Target: Single-stranded DNA-specific exonuclease, from Gammaproteobacteria

Target sequence, numbered sequentially as shown: MLARGGQMFPEPLFDGHFRLLQQRLVGERHLKVMVEPVGGGPLLDGIAFNVDTALWPDNGVREVQLAYKLDINEFRGNRSLQIIIDNIWPI

Starting nanobody, numbered sequentially as shown: QVQLQESGGGLVQAGGSLRLSCAASGSIFSNNLLGWYRQAPGKEREFVAGIYGPSIPAYADSVKGRFTISRDNAKNTVYLQMNSLKPEDTAVYYCAVIGLGSRFASRRPDVDKEYWGQGTQVTVSS

In silico complex, binder last:
């Protein structure tokens, strides 16, 4: 786990193939998603900032390729893993 | 409740710089995006830049490389350094705190609230 708030090294960028289970816009232009790795793994929360709202949300898209970073979010005393999506493509 | 106070707007020549500040008071959570939107006359409000949580920045493509978002977490204040300003950057700039939720795409009214400042005018003359 790279240090947060005081990065000394670049955070890893991951990519993967996911089922897109839920999506909605928040803050007018940001896409909040729920995804599941194809081939197994836990359900993940994700956020893609400032998406093209002519393209997203798209309820016809069932699977996506993501480029993403991992983030540990602490909220009301609870820690959870989420992904920060740098790029999202429909498959 | 969250209250937002913007400052730093004004009139500047093209190619110039301005620094906007937004002091947030009240409860700010780690799943909030703190940042800036702008609205020019006759146009829809658009996202400019923001910080998610304590340190993760996001930028609109139109401002990447010219604007820098930063946050003083001890003061709950975000700053927008605007360099190489262009006439098309002319707008009212709004500070915002956007709740992005903490679980899946489900809506949670107690944490998915949005708070907006009253706005500060930025005018870039040619």
């Amino acid at each position: 786990m790279l240090a947060r708030g005081g990065q000394m090294f670049p955070e890893p960028l991951f990519d993967g193939h996911f089922r897109l289970l839920q999506q909605r816009l928040v803050g007018e232009r940001h896409l909040k998603v729920m995804v599941e790795p194809v081939g197994g793994g836990p359900l993940l929360d994700g956020i893609a900032f400032n998406v093209d709202t002519a393209l997203w949300p798209d309820n016809g898209v069932r699977e996506v390729q993501l480029a993403y970073k991992l983030d540990i979010n602490e909220f009301r005393g609870n820690r959870s893993l989420q992904i920060i999506i740098d790029n999202i493509w429909p498959i | 409740q969250v209250q937002l106070q913007e400052s730093g707007g004004g009139l500047v020549q093209a190619g110039g710089s301005l620094r906007l500040s937004c002091a947030a008071s009240g409860s700010i959570f780690s799943n909030n995006l703190l940042g800036w939107y702008r609205q020019a006359p006759g146009k829809e409000r658009e996202f400019v830049a923001g910080i998610y949580g304590p340190s993760i920045p996001a930028y609109a493509d139109s401002v990447k490389g010219r604007f820098t978002i930063s946050r003083d977490n001890a003061k709950n204040t975000v700053y927008l350094q605007m360099n190489s300003l262009k006439p098309e950057d002319t707008a009212v700039y709004y500070c915002a705190v956007i709740g992005l939720g903490s679980r899946f795409a489900s809506r949670r009214p107690d944490v998915d609230k949005e708070y907006w400042g009253q706005g500060t005018q930025v005018t870039v003359s040619s």

Every structure and every effect on binding described here is the output of a prediction model; none has been measured in a laboratory.

## R103->Y + R107->G

Both changes fall in CDR3 of the starting design, and together they bring a predicted gain. Before them, the binder's R103 makes only marginal contact with the target's D45, while R107 sits near the target's R24, positive charge against positive charge. The new Y103 lies against the target's Q22, R24, K32, V33 and M34, hydrogen-bonds to R24, and forms a backbone hydrogen bond to D45. G107 has no lasting contact of its own. A likely reason is that this strand of the target is rich in positive charge, so a neutral aromatic residue suits it better than arginine. The two changes are not separated, so neither can claim the gain. Both are carried forward.

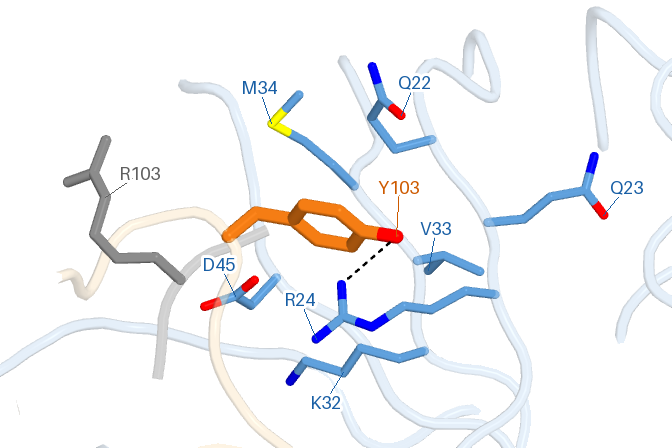
R103->Y beside target residues Q22, Q23, R24, K32, V33, M34 and D45, with the old side chain in gray, the new one in orange and the target's residues in blue. In every panel, a dashed line is a polar contact in that particular model; the discussion ignores those that don't recur across predictions.

## F104->T + S106->G

For this second pair in CDR3, predicted affinity is again higher than the parent's. F104 rests on the target's M34, L43, L44 and D45. Threonine, though much smaller, keeps all four of these contacts and adds two hydrogen bonds to D45, one from its side chain and one from its backbone. Position 106 touches nothing on the target either before or after. The contacts therefore point to T104, probably because a small polar side chain can both fit beside the hydrophobic residues and satisfy the acidic D45. No variant tests either change alone, however. The parent now carries T104 and G106 as well.

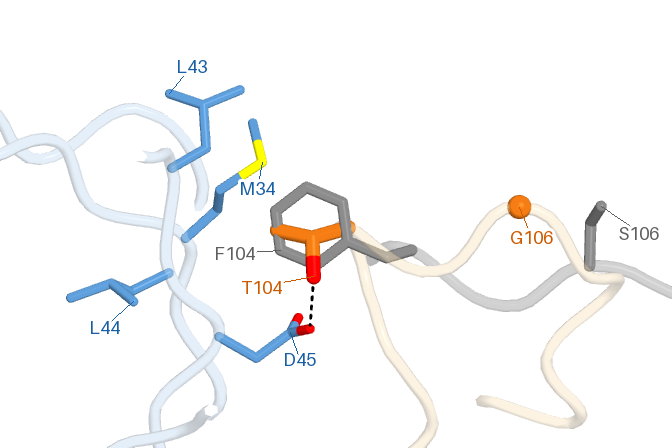
F104->T and S106->G, with target residues M34, L43, L44 and D45.

## S30->H + N31->V

These neighbours sit in CDR1, and changing both is predicted to be very harmful. In the parent, the side chain of S30 hydrogen-bonds to the backbone of the target's E74, and N31 lies against the target's F75. H30 gives up that hydrogen bond and leans on F75 instead, where V31 also stays. Further away, the binder's F47 loses R29, I98 loses V26 and L100 loses I47, although F47 gains F49 and Y52 gains I47. One plausible reading is that extra contact with F75 does not make up for the lost hydrogen bond at E74. The parent is unchanged.

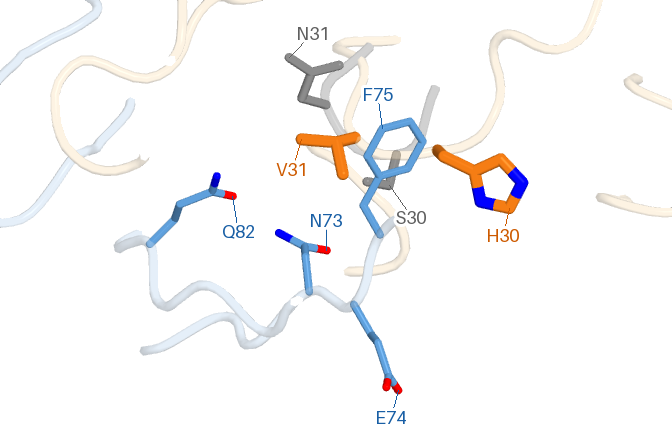
S30->H and N31->V, with target residues N73, E74, F75 and Q82.

## S30->K + A58->Y

Here a CDR1 change is paired with one in CDR2, and the result is a large predicted loss. The parent's S30 holds the backbone of the target's E74, while the small A58 touches the target's F49. The model does not place this variant reliably on the target, so there are no new contacts to interpret for K30 or Y58. Both side chains are much larger than the ones they replace, and crowding is a possible cause, but the prediction cannot say at which position. Neither change is kept.

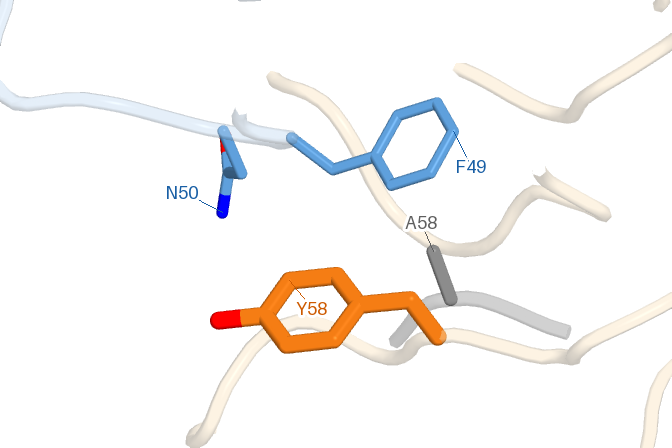
A58->Y laid onto the earlier design's pose, with target residues F49 and N50.

## S30->N + T104->I

One change is in CDR1 and the other in CDR3, and the modelled interaction gets much weaker. N30 only grazes the target's N73 and E74, without the hydrogen bond that S30 makes to the E74 backbone. I104 still rests on M34, L43, L44 and D45 and keeps its backbone hydrogen bond to D45, but the side-chain hydrogen bond is gone, since isoleucine has no polar group to offer. The binder's E44 also loses its salt bridge with the target's R29, and I98 loses V26, while L33 and Y52 both gain I47. Two polar links disappear at once, which may explain the loss without showing which matters more. The parent stays as it was.

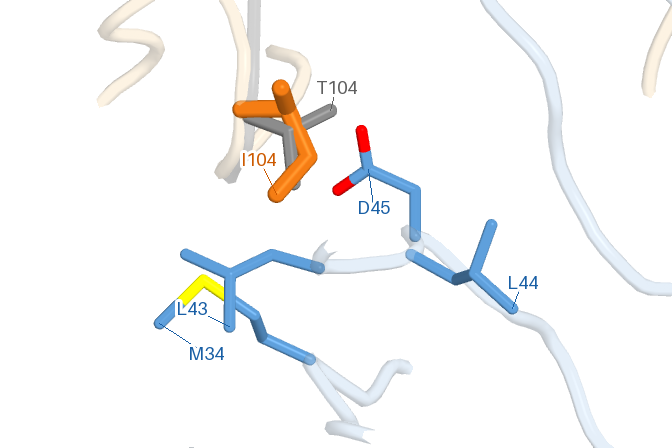
T104->I, with target residues M34, L43, L44 and D45.

## A58->I + L100->F

This variant changes one residue in CDR2 and one in CDR3, and the predicted gain is large. I58 touches the target's F49, as A58 did, but with a bulkier hydrophobic side chain. L100 contacts V26 and I47; F100 covers both and reaches H30 and F49 as well. Elsewhere, the binder's F29 now meets F75 and Y52 meets I47, while I56 loses I84. The backbone hydrogen bond of G101 moves from K32 to R24. The probable reason is greater hydrophobic and aromatic contact around F49, to which both positions could contribute. I58 and F100 both join the parent.

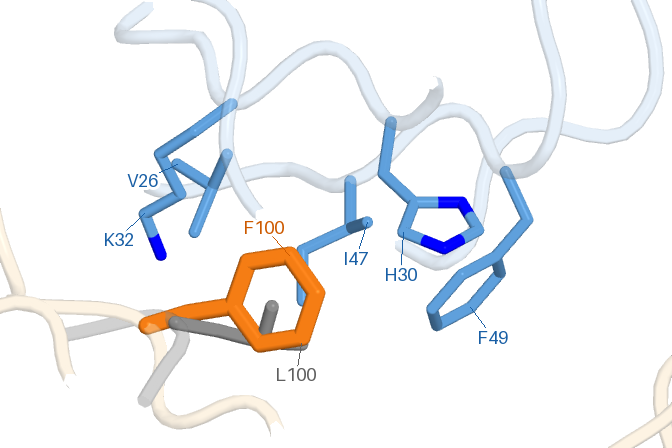
L100->F, with target residues V26, H30, K32, I47 and F49.

## N31->L + G101->E

With one change in CDR1 and one in CDR3, predicted affinity is lower than the parent's, a plain loss rather than a large one. N31 by now only grazes the target's N73, and L31 has no lasting contact. E101 keeps the backbone hydrogen bond to R24 that G101 makes. The visible damage is at neighbouring positions: the binder's F29 loses F75, and F100 loses both H30 and F49. The cost therefore seems to come through weakened aromatic contacts nearby, though which change disturbs them is unclear. Neither is adopted.

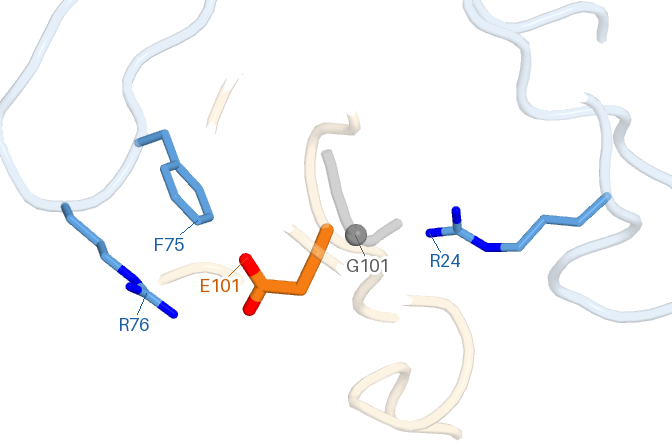
G101->E, with target residues R24, F75 and R76.

## F100->L + E114->Y

Both of these CDR3 positions already touch the target, and changing them together is predicted to be very harmful. L100 keeps only V26 of the four residues that F100 covers, losing H30, I47 and F49. Y114 still hydrogen-bonds to the backbone of the target's G27, as E114 does, but no longer rests against that residue. Around them, the binder's L33 loses F49, Y37 loses its hydrogen bond to H30, and F47 loses N50. A few contacts appear in exchange, including a hydrogen bond from N31 to N73. The smaller, non-aromatic leucine probably covers too little of this hydrophobic area, but E114->Y may share the blame. The parent keeps F100 and E114.

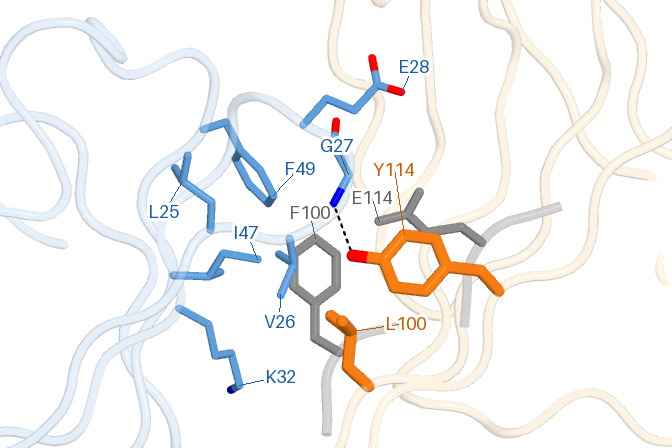
F100->L and E114->Y, with target residues L25, V26, G27, E28, K32, I47 and F49.

## S102->F + P109->E

These two CDR3 changes are predicted to be harmless, leaving the variant about level with the parent. S102 hydrogen-bonds to the target's D45; F102 gives that up and lies against D45 and Q82 instead. P109 has no lasting contact, whereas E109 reaches F75 and forms a salt bridge with R76. The opposite charges of E109 and R76 suit each other, and that new link may offset the lost hydrogen bond. With no clear advantage, the pair is not carried forward.

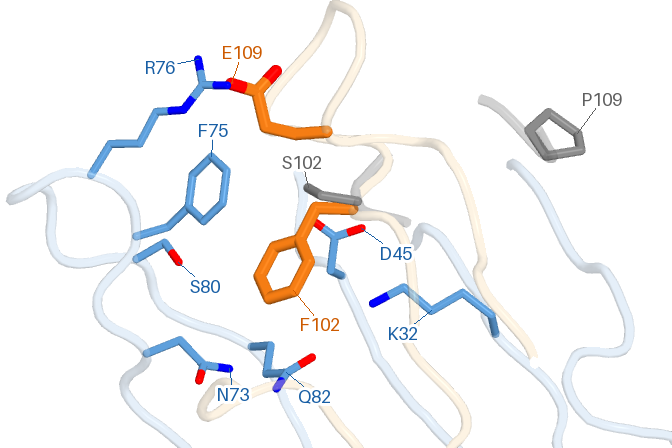
S102->F and P109->E, with target residues K32, D45, N73, F75, R76, S80 and Q82.

## Y103->L + D112->Q

Both changes are in CDR3, and they bring a large predicted loss. In the parent, Y103 lies across Q22, R24, K32, V33 and M34 and hydrogen-bonds to R24 and to D45, while D112 forms a salt bridge with R24 and touches V26. The model gives no dependable placement for the variant, so its own contacts cannot be read. What can be said is that leucine lacks the tyrosine's polar group and glutamine lacks the aspartate's negative charge, so both side chains lose their means of holding R24 as before. The parent remains in place.

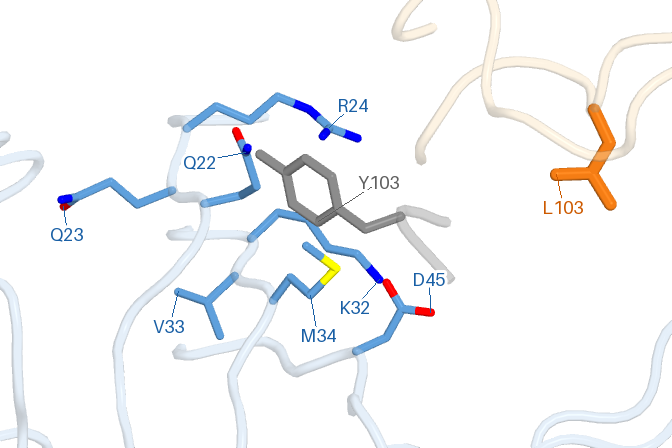
Y103->L laid onto the earlier design's pose, with target residues Q22, Q23, R24, K32, V33, M34 and D45.

## L33->Y + S102->V

A CDR1 change joins one in CDR3, and the modelled interaction gets much weaker. L33 rests on the target's H30 and F49. Y33 keeps H30, adding a hydrogen bond to it, but loses F49. V102 merely brushes D45, where S102 makes a hydrogen bond that valine's side chain cannot. The binder's F29 also loses F75, Y37 loses its hydrogen bond to H30, and I98 loses V26. Lost hydrophobic contact at F49 and the lost polar link at D45 could each contribute. Neither change is retained.

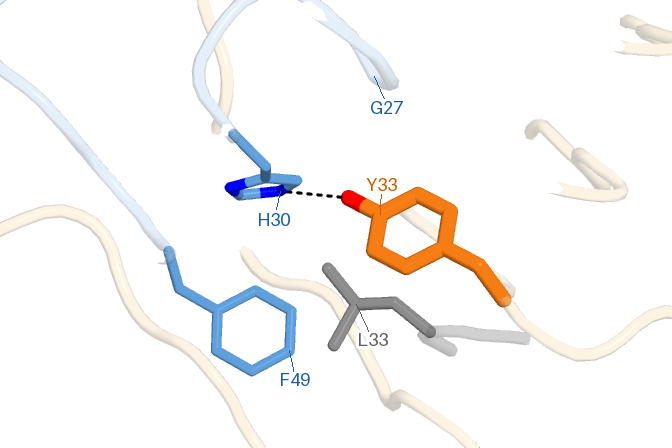
L33->Y, with target residues G27, H30 and F49.

## F100->E + G101->L

These adjacent CDR3 changes are predicted to be very harmful. F100 contacts V26, H30, I47 and F49; E100 keeps none of them and has only a backbone hydrogen bond to K32. L101 gains contact with V26 but loses the backbone hydrogen bond that G101 makes to R24. Y103, itself unchanged, also loses its contact and hydrogen bond with R24. A charged side chain is a poor match for a largely hydrophobic surface, which probably accounts for part of the loss. The parent is not altered.

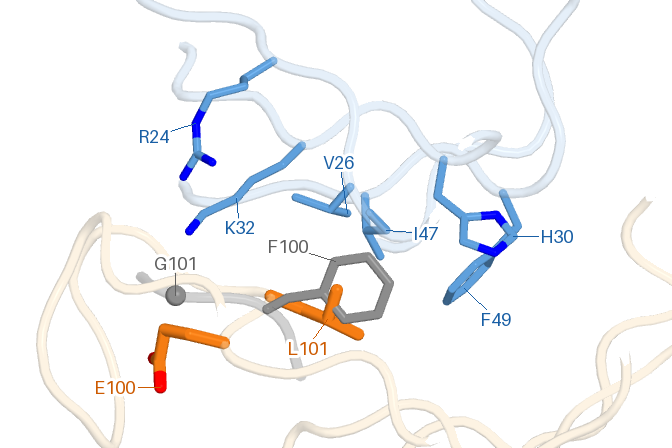
F100->E and G101->L, with target residues R24, V26, H30, K32, I47 and F49.

## G101->E + D112->F

G101->E returns here with a different CDR3 partner, and the predicted loss is large. E101 has no lasting contact with the target, and the backbone hydrogen bond to R24 is gone. D112 forms a salt bridge with R24 and touches V26; F112 only lies against R24. Phenylalanine cannot supply the negative charge that pairs with this arginine, a likely part of the problem. The binder also settles in a different pose, so the contacts cannot be compared position by position. Both changes are dropped.

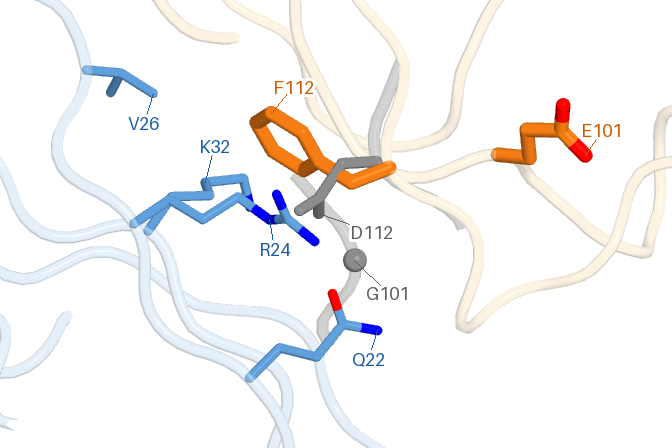
D112->F and G101->E, with the old binder laid onto the new pose and target residues Q22, R24, V26 and K32.

## N31->M + Y103->E

For this pair, from CDR1 and CDR3, predicted affinity is much lower. M31 has no lasting contact, replacing an asparagine that only grazes N73. The larger change is at 103, where E103 retains none of the tyrosine's contacts with Q22, R24, K32, V33, M34 and D45. The pose shifts too: the binder's Y52 loses its hydrogen bond to Q82, G101 its backbone hydrogen bond to R24, and T104 its contact with M34. The acidic D45 may repel a glutamate here, although the shifted pose makes any single cause uncertain. The parent carries on unchanged.

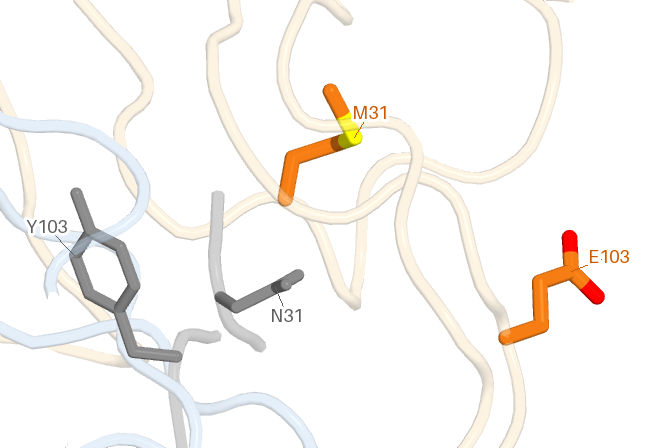
Y103->E and N31->M, with the old binder laid onto the new pose and no target residue close enough to be drawn.

## S30->P + L33->W

Both changes are in CDR1, and the outcome is a large predicted loss. P30 has no side-chain group able to hydrogen-bond to the backbone of E74, so that link is lost. W33, by contrast, still rests on H30 and F49, just as L33 does. The binder's F29 loses F75 and I98 loses V26, while Y52 gains a hydrogen bond to D71. The missing E74 hydrogen bond is the plainest candidate, but keeping the contacts at 33 does not prove that tryptophan is harmless. The parent keeps S30 and L33.

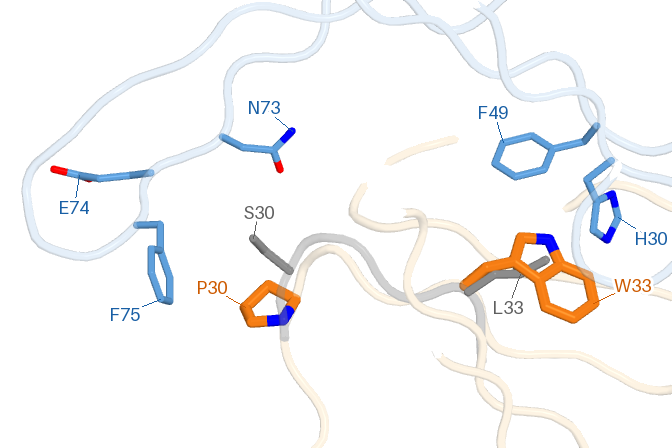
L33->W and S30->P, with target residues H30, F49, N73, E74 and F75.

## I56->K + Y103->V

With one change in CDR2 and one in CDR3, this variant is predicted to bind about as well as the parent. I56 only grazes D71 and I84, whereas K56 forms a salt bridge with the target's E11. V103 keeps just M34 from the tyrosine's broad set of contacts and loses the hydrogen bonds to R24 and D45. T104 also loses M34 and L44, while D110 gains F75. The new pairing of opposite charges at E11 may compensate, but the contacts alone do not explain so even a result. Neither change is carried forward.

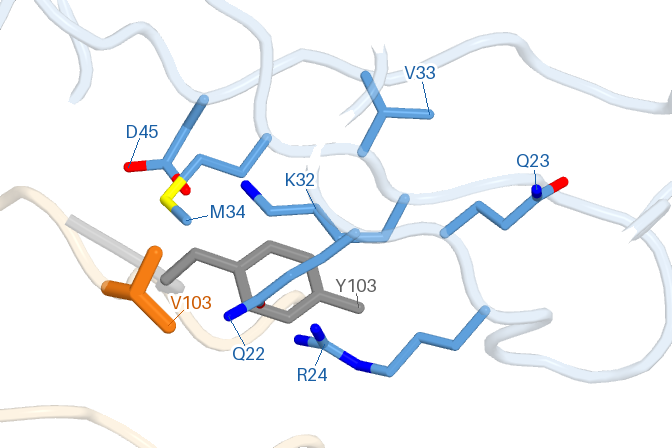
Y103->V, with target residues Q22, Q23, R24, K32, V33, M34 and D45.

## The best design

The overall best is the parent that emerged from A58->I + L100->F. It differs from the starting design by R103->Y, R107->G, F104->T, S106->G, A58->I and L100->F, and its predicted affinity is much higher.

Best design: QVQLQESGGGLVQAGGSLRLSCAASGSIFSNNLLGWYRQAPGKEREFVAGIYGPSIPIYADSVKGRFTISRDNAKNTVYLQMNSLKPEDTAVYYCAVIGFGSYTAGGRPDVDKEYWGQGTQVTVSS

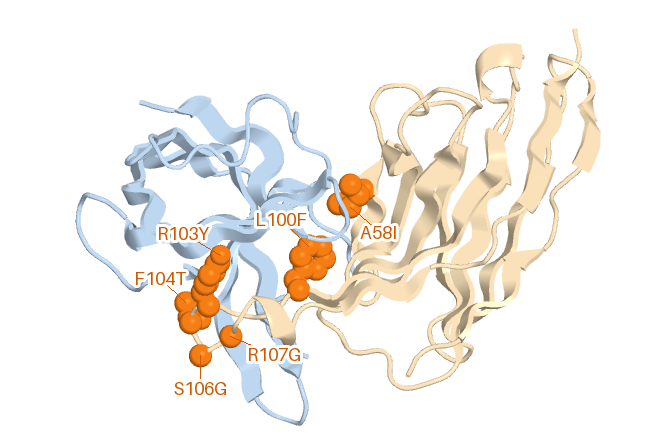
The whole final complex, with the target in pale blue, the binder in pale orange and the side chains that differ from the start as orange spheres.

## What this target wants from a binder

The predictions favor a binder whose CDR3 carries most of the interface. At 100 they favor a large aromatic side chain against V26, H30, I47 and F49: phenylalanine arrives with a large gain, and both leucine and glutamate accompany large losses. At 104 a small polar residue looks best, since threonine can bond to D45 while resting on M34, L43 and L44. At 112 a negative charge facing R24 is favored; glutamine and phenylalanine both fare badly, though always with a partner change.

Position 103 calls for more caution. Tyrosine makes the widest contact, and leucine and glutamate appear only in poor variants, yet valine is tolerated alongside I56->K. Position 102 is similar: serine bonds to D45, but phenylalanine is harmless beside P109->E. Glycine at 101 is the safer choice, as neither glutamate nor leucine helps.

In CDR1, S30 is best left alone. Histidine, lysine, asparagine and proline all coincide with large losses, and none is shown to keep the bond to the E74 backbone. Leucine at 33 also looks preferable to tyrosine or tryptophan. In CDR2, isoleucine at 58 suits F49, whereas tyrosine appears only in a failed pair.

The things to avoid are extra positive charge near R24, charged side chains against the hydrophobic area around F49, and swaps that give up a polar link without replacing it. Because every variant changes two residues, these remain predicted tendencies, not isolated effects.